# Mutating a minibinder against a carboxypeptidase regulatory-like domain-containing protein

An isoleucine sits on one of the target's strands, with two phenylalanines of the starting binder resting against it. The target is a carboxypeptidase regulatory-like domain-containing protein from Rhodothermales, possibly just one domain of it. The binder has 64 residues and four helices.

Target sequence: MLRLFFSLSLLSVLALGTAGCDSEESLLGEFEGRIAVGPEARVVDGEAVYTVVDGPYGPEFVIGLFVGDLYDSDFDEYDYVLFRRPGDRPGVGAYAIDDDPTRAFGATIARVEEADEPLDAVGAILNGVGGTLALTRIDGYGFITGSFQFDARGVMAAPPNRSVDGNARGTFEARYEPPSVFRRLGLDLGI

Starting binder: SKLKKVLYNLGVPAFAPVLLLGKKGKLSAEQAIDFLKAFAKTQGTYDEELMKEAEELVREFFKQ

Predicted complex (target, then binder):
Amino acid sequence: MLRLFFSLSLLSVLALGTAGCDSEESLLGEFEGRIAVGPEARVVDGEAVYTVVDGPYGPEFVIGLFVGDLYDSDFDEYDYVLFRRPGDRPGVGAYAIDDDPTRAFGATIARVEEADEPLDAVGAILNGVGGTLALTRIDGYGFITGSFQFDARGVMAAPPNRSVDGNARGTFEARYEPPSVFRRLGLDLGI
Amino acid sequence: SKLKKVLYNLGVPAFAPVLLLGKKGKLSAEQAIDFLKAFAKTQGTYDEELMKEAEELVREFFKQ
């Protein structure tokens, strides 16, 4: 009896594990998380996309997490998290996030505040200084499932510009988008 | 692009949203440059010659 209950519990855990992906309410093309910039934290959700762009020194893999509607949004009205790494799409695994964007995953938090006056803008931009990006699944339809947790450091844009610390954590199921999506937003700097 | 390369070498490759906000009239070129300077300094990647080049390229971007 006792071993049968343990076996049933193990099966329940395994079923919950696979159903956990389903019970996550399907993050297909979406993310959810928490972004903190200084003392202000926001529980956020939005679109999750990935691509490979032409970087200045070769191809660069990018995951973008955008609070809001990627195709409908004005850039000045949403926050984003960006992960980037040299090369093509990496495999499933846990990857370091650090402040050297050329050798591990670089991470960026950008907070864009809605502003009534065009000159007041921008909120903050921070680079990841430590943490983990886990790519836990890459499915046959091209979705990448992952999770992240990292600390960040950067600057508040409001004059006078001042240092700020932050962090982010969350989960995503990113869809592929052509590089043109990132260029349209200027994230690839197609200037 | 030259601006992309300079921003990458300054350690701030994801600075594009600030530039787009400037182009939409949300920031001036000088506000964007001041922000870029502050950001590169916090990253420990500030370089005077790269920054001068970035300033020229940002001002040119805002003229478009």
């Amino acid at each position: 009896m006792l071993r049968l209950f343990f076996s049933l519990s193990l099966l329940s855990v395994l079923a919950l594990g696979t159903a956990g992906c389903d019970s996550e309410e399907s993050l297909l093309g979406e993310f959810e998380g928490r972004i903190a910039v200084g003392p202000e934290a926001r529980v956020v959700d939005g679109e999750a996309v990935y691509t490979v762009v032409d970087g200045p020194y070769g191809p660069e893999f990018v995951i973008g997490l955008f609070v809001g509607d990627l195709y409908d949004s004005d850039f000045d009205e949403y926050d984003y998290v960006l992960f980037r790494r040299p090369g093509d799409r990496p495999g499933v695994g846990a990857y370091a996030i650090d402040d050297d964007p050329t050798r591990a995953f670089g991470a960026t938090i950008a907070r864009v505040e809605e502003a009534d006056e065009p000159l007041d803008a921008v909120g903050a931009i921070l680079n990841g200084v430590g943490g983990t990006l886990a790519l836990t699944r890459i499915d046959g339809y091209g979705f990448i499932t992952g999770s992240f947790q990292f600390d960040a450091r950067g600057v508040m844009a409001a004059p006078p510009n001042r240092s700020v610390d932050g962090n982010a954590r969350g989960t995503f199921e990113a869809r592929y988008e052509p590089p043109s999506v990132f260029r349209r937003l200027g994230l690839d700097l197609g200037i | 692009s030259k601006l992309k390369k300079v921003l990458y070498n300054l350690g701030v490759p994801a600075f594009a949203p600030v530039l787009l906000l400037g182009k939409k009239g949300k920031l001036s070129a000088e506000q964007a440059i001041d922000f870029l300077k502050a950001f590169a300094k916090t990253q420990g990647t500030y370089d005077e010659e790269l920054m001068k080049e970035a300033e020229e390229l940002v001002r040119e971007f805002f003229k478009q």

All structures and effects on binding here are computed estimates, and none has been measured.

## Round 1: F39I

Binder Phe39, in helix 3, lies against target Ile125, Leu126, Asn127, Gly154 and Val155. The F39I variant is predicted to associate about as readily as the starting design, which remains the running best. Isoleucine keeps only Ile125 and Val155, suggesting that covering this hydrophobic pair is the position's main job.

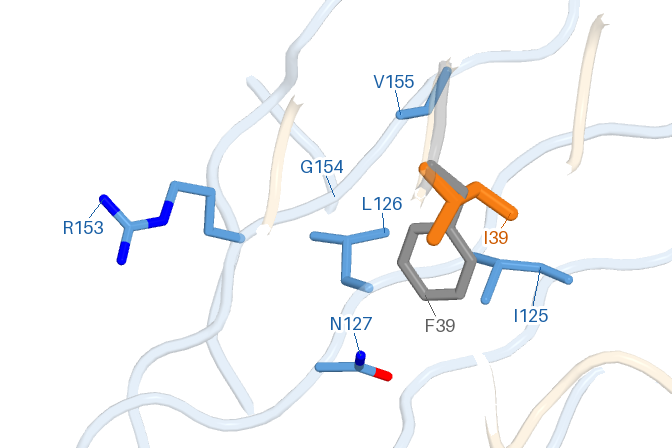
F39I, with the old side chain gray, the new one orange, and target residues including Ile125, Asn127 and Val155 blue. Here and below, any dashes link polar atoms that lie close in one sampled model; the description keeps to bonds found in a majority of the models.

## Round 2: L20V

Binder Leu20, in helix 2, grazes target Leu185 and Gly186. By the model's reckoning, L20V binds about as well as the running best, and it is not kept. Valine settles against Gly186; so marginal a contact apparently tolerates a shorter side chain.

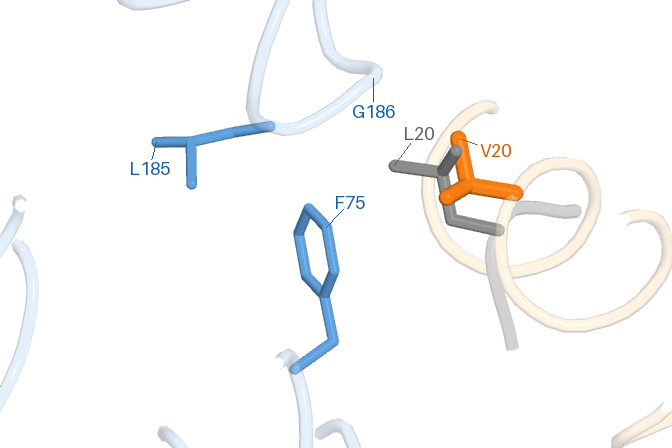
L20V near target Phe75, Leu185 and Gly186.

## Round 3: Y8L+A16M

Binder Tyr8, in helix 1, touches target Pro56 and Tyr57, while Ala16, in helix 2, meets target Leu187 and Leu189. The mutant is expected to bind less avidly than the running best and is dropped. Leu8 keeps both partners, but Met16 finds no stable contact. Methionine may be too long here, though losing the aromatic ring could also matter.

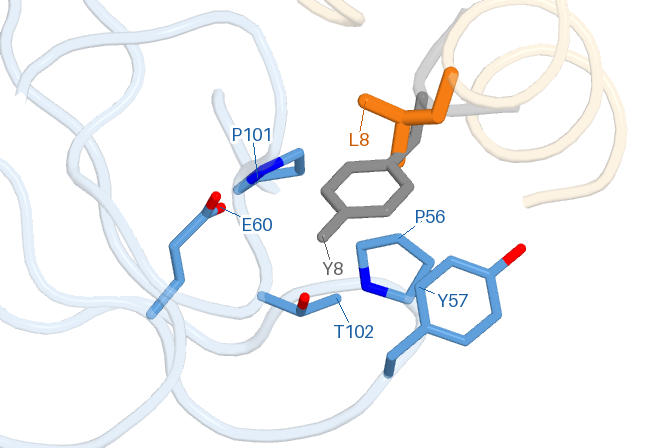
Y8L near target Pro56, Tyr57 and Glu60.

## Round 4: S1V+A38P

The binder's N-terminal Ser1 hydrogen-bonds to the backbone of target Ile191, and Ala38, in helix 3, touches target Val155 and Asn161. This variant is predicted to associate less readily than the running best and is discarded. The model cannot place it reliably. Proline plausibly disrupts the helix, but valine also removes a hydroxyl, and the effects cannot be separated.

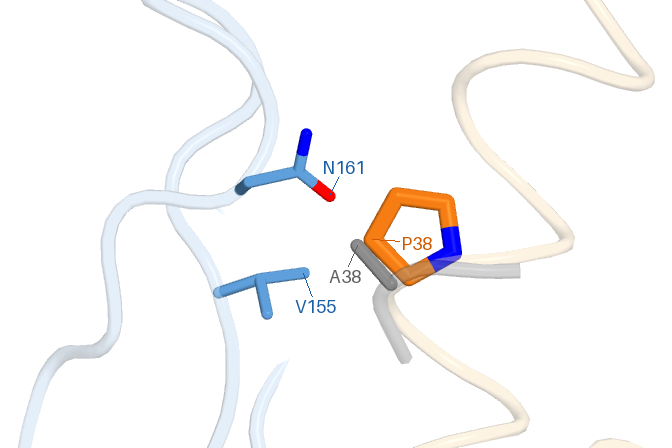
A38P beside target Val155 and Asn161.

## Round 5: A16S+P17F

In binder helix 2, Ala16 contacts target Leu187 and Leu189, and Pro17 contacts target Tyr80 and Leu187. The model rates the variant a stronger binder, so it becomes the running best.

The binder shifts on the target. Ser16 hydrogen-bonds to the backbone of target Gly186, and Phe17 spreads across target Val112, Gly123, Ala124 and Ile125. Binder Leu7 and Val12 now reach target Pro56. The ring probably buries nonpolar strand surface while serine satisfies a backbone group, although neither mutation is tested alone.

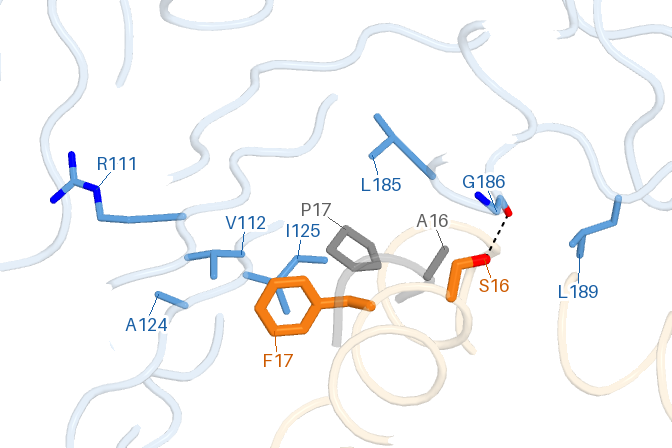
A16S+P17F among target Val112, Ala124, Ile125 and Gly186.

## Round 6: K26R+F39A

Binder Lys26, in the loop after helix 2, brushes target Asp76, while Phe39 covers target Ile125, Gly154 and Val155. The mutant is expected to bind far less avidly than the running best and is dropped. No reliable placement emerges. Alanine probably leaves bare a patch that phenylalanine and isoleucine both cover, though arginine may contribute to the loss.

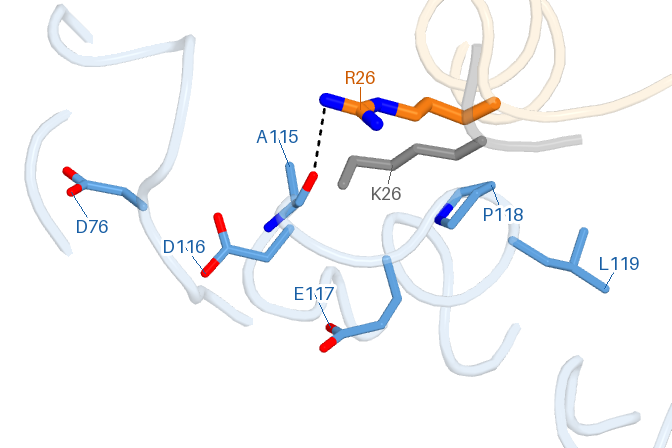
K26R near target Asp76, Asp116 and Glu117.

## Round 7: V12S+F17L

In binder helix 2, Val12 touches target Pro56 and Leu187, and Phe17 spans target Val112 and Gly123 through Ile125. The variant is predicted to associate less readily than the running best, which stands. Ser12 hydrogen-bonds to target Thr108 and Asn127, while Leu17 reaches only target Tyr80 and Val112. The new polar bonds seem not to repay the hydrophobic contact lost across both positions.

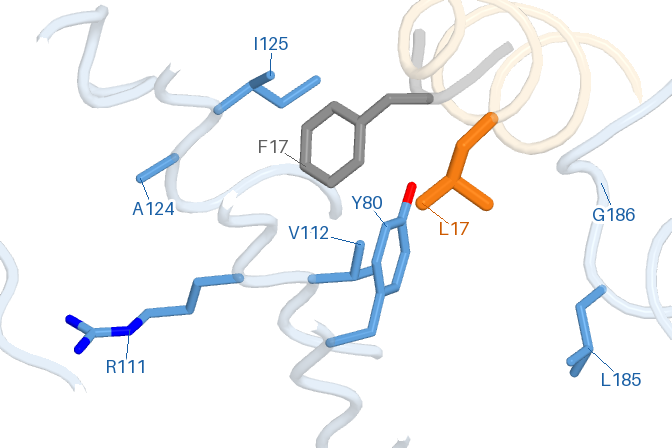
F17L among target Tyr80, Val112, Ala124 and Ile125.

## Round 8: P13M

Binder Pro13, early in helix 2, rests on target Arg84 and Thr108. By the model's reckoning, P13M is a much weaker binder than the running best, so proline stays. Methionine reaches target Tyr80, Leu82, Thr108 and Leu187, yet binder Leu7 and Val12 both lose target Pro56. The compact, rigid proline may position its neighbours in a way that a long, flexible chain cannot.

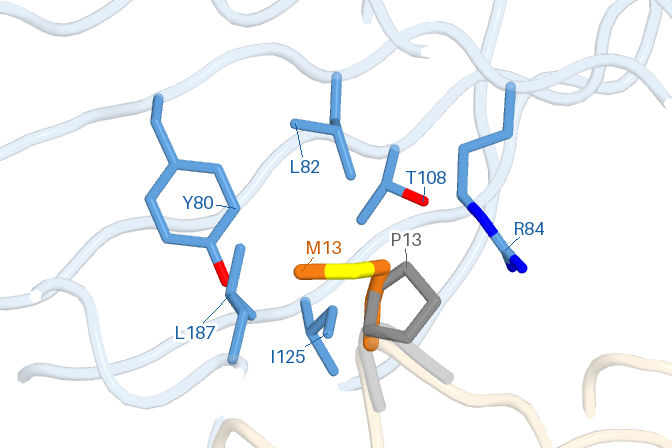
P13M among target Tyr80, Leu82, Arg84 and Thr108.

## Round 9: L7H+A38Q

Binder Leu7, in helix 1, bridges target Pro56 and Leu189, and Ala38 touches target Val155. The mutant is expected to bind less avidly than the running best and is set aside. His7 retains only Leu189, while Gln38 adds target Asn161, to which binder Asp34 also hydrogen-bonds. A polar ring at the hydrophobic position 7 may outweigh these gains, but glutamine cannot be cleared of blame.

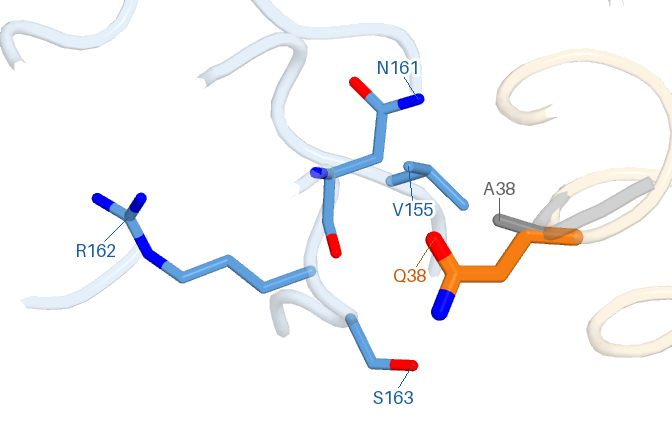
A38Q near target Val155, Asn161 and Ser163.

## Round 10: F39Y

Binder Phe39 still sits on target Ile125, Gly154 and Val155. The F39Y variant is predicted to associate more readily than the running best and replaces it. Tyrosine keeps Ile125 and Val155, and binder Leu27 gains target Val122. The added hydroxyl shows no hydrogen bond to the target, so the local contacts do not explain the improvement.

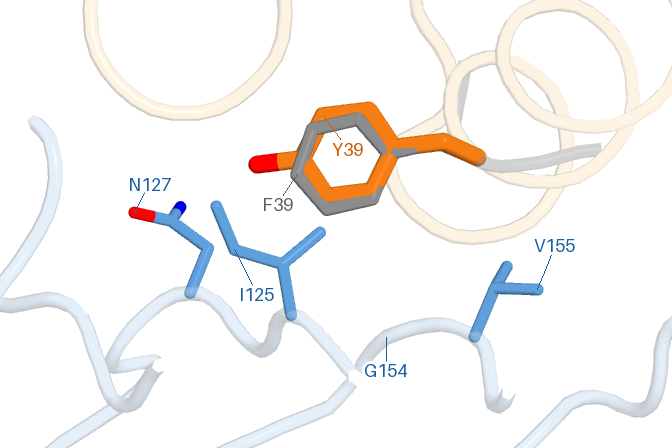
F39Y beside target Ile125, Asn127, Gly154 and Val155.

## Round 11: L20H+L21Y

In binder helix 2, Leu20 now leans on target Leu185, and Leu21 on target Val112. The model makes this variant a far weaker binder than the running best, and both leucines stay. His20 has no lasting partner, while Tyr21 keeps Val112. Binder Phe17 loses target Ala110 and Arg111, and binder Lys24 loses target Phe75. Added polarity or bulk may unseat this stretch of helix.

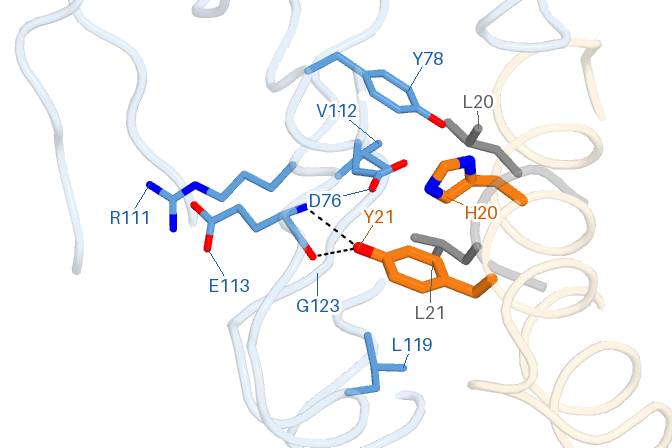
L20H+L21Y near target Asp76, Tyr78, Arg111 and Val112.

## Round 12: K4L+F35L

Binder Lys4, in helix 1, only skims target Pro56 and Tyr57. Phe35, in helix 3, contacts target Ile125, Val155, Ala157 and Asn161. The mutant is expected to bind more avidly than the running best, and both mutations carry forward.

Leu4 rests on Pro56, and Leu35 keeps all the old partners except Ile125. Binder Pro13 gains target Leu187, and binder Lys26 forms a salt bridge with target Glu114. Leucine plausibly suits the nonpolar proline ring better than lysine does, and a smaller residue 35 may let the binder settle. Their shares are unknown.

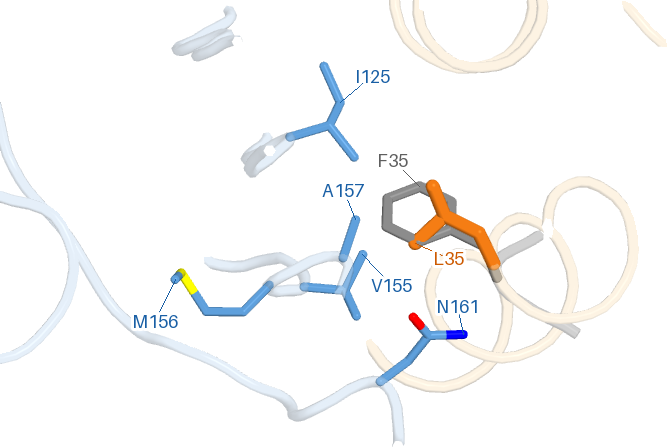
F35L among target Ile125, Val155, Ala157 and Asn161.

## Round 13: L7V

Binder Leu7 now contacts target Leu189. The L7V variant is predicted to associate far less readily than the running best and is rejected. Valine scarcely reaches Leu189, binder Val12 loses target Pro56, and binder Pro13 loses target Leu187. Leucine's reach appears to support the nearby interface, and β-branched valine is also less suited to a helix.

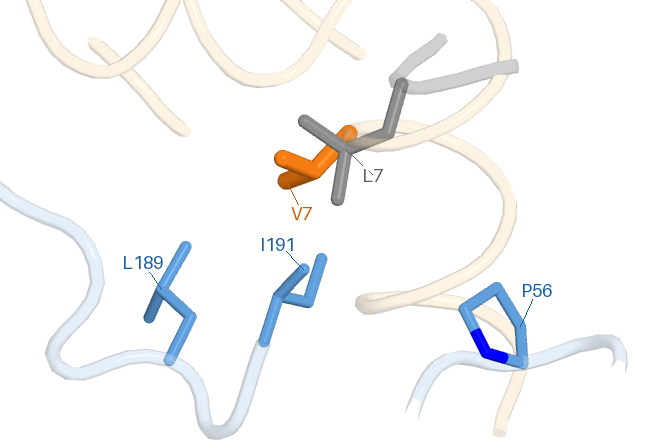
L7V near target Pro56, Leu189 and Ile191.

## Round 14: L4M+L27F

Binder Leu4 touches target Pro56, and the loop residue Leu27 touches target Val122. By the model's reckoning, the variant binds much more weakly than the running best, which is retained. The binder moves: Met4 switches to target Leu189, and Phe27 adds target Pro118 and Leu119. Meanwhile binder Leu7 loses Leu189, and Val12 loses target Pro56 and Arg84. Either mutation could be drawing the binder out of register.

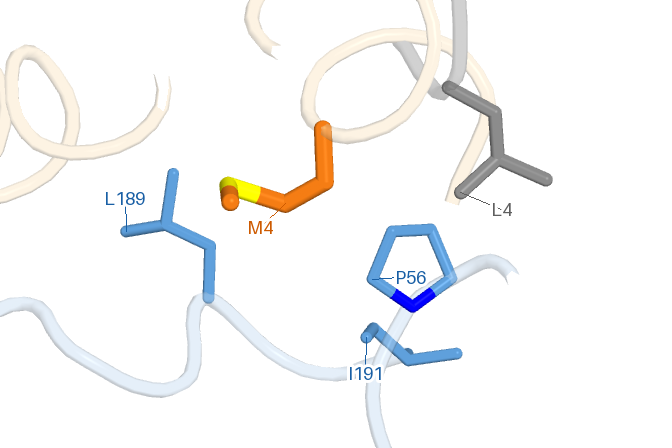
L4M near target Pro56, Leu189 and Ile191.

## Round 15: L4V+L35F

Binder Leu4 sits on target Pro56, and Leu35 on target Val155, Ala157 and Asn161. The mutant is expected to bind less avidly than the running best and is not kept. Val4 hardly reaches Pro56. Phe35 regains target Ile125, but binder Pro13 loses target Leu82 and Leu187, and the salt bridge to target Glu114 disappears. This suggests that the leucine pair seats the binder better, again without separating the positions.

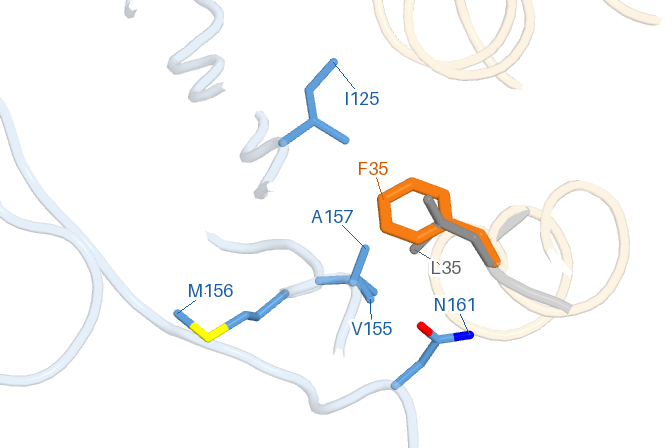
L35F among target Ile125, Val155, Ala157 and Asn161.

## The resulting design: K4L+A16S+P17F+F35L+F39Y

The overall best is the design from round 12. It is predicted to bind far better than the start, with a confidently modelled interface.

Final binder: SKLLKVLYNLGVPAFSFVLLLGKKGKLSAEQAIDLLKAYAKTQGTYDEELMKEAEELVREFFKQ

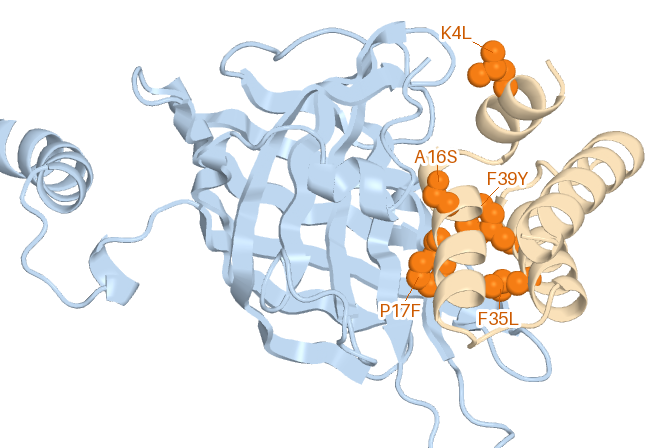
The final complex, with the target pale blue, the binder pale orange and the mutated side chains as orange spheres.

## What this target wants

The predictions favor hydrophobic cover over the target's strands: an aromatic ring at binder position 17 across Val112, Ala124 and Ile125, tyrosine at 39 on Ile125 and Val155, and leucine at 35 on Val155 and Ala157. Around the target loops bearing Pro56 and Gly186 through Leu189, they favor binder leucines at 4 and 7, valine at 12, proline at 13 and a small hydrogen-bonding residue at 16. Binder Lys26 and Gln43 add polar links to target Glu114 and Asn127, respectively.

Single mutations support the choices at 7, 13 and 39; the other preferences rest on paired changes. The predictions argue against shortening Leu7 or putting a long chain in place of Pro13. Less certainly, they disfavor alanine at 39, proline within helix 3, and rings at 20, 21 or 27. Extra contacts at one position often fail to help when established contacts elsewhere are lost.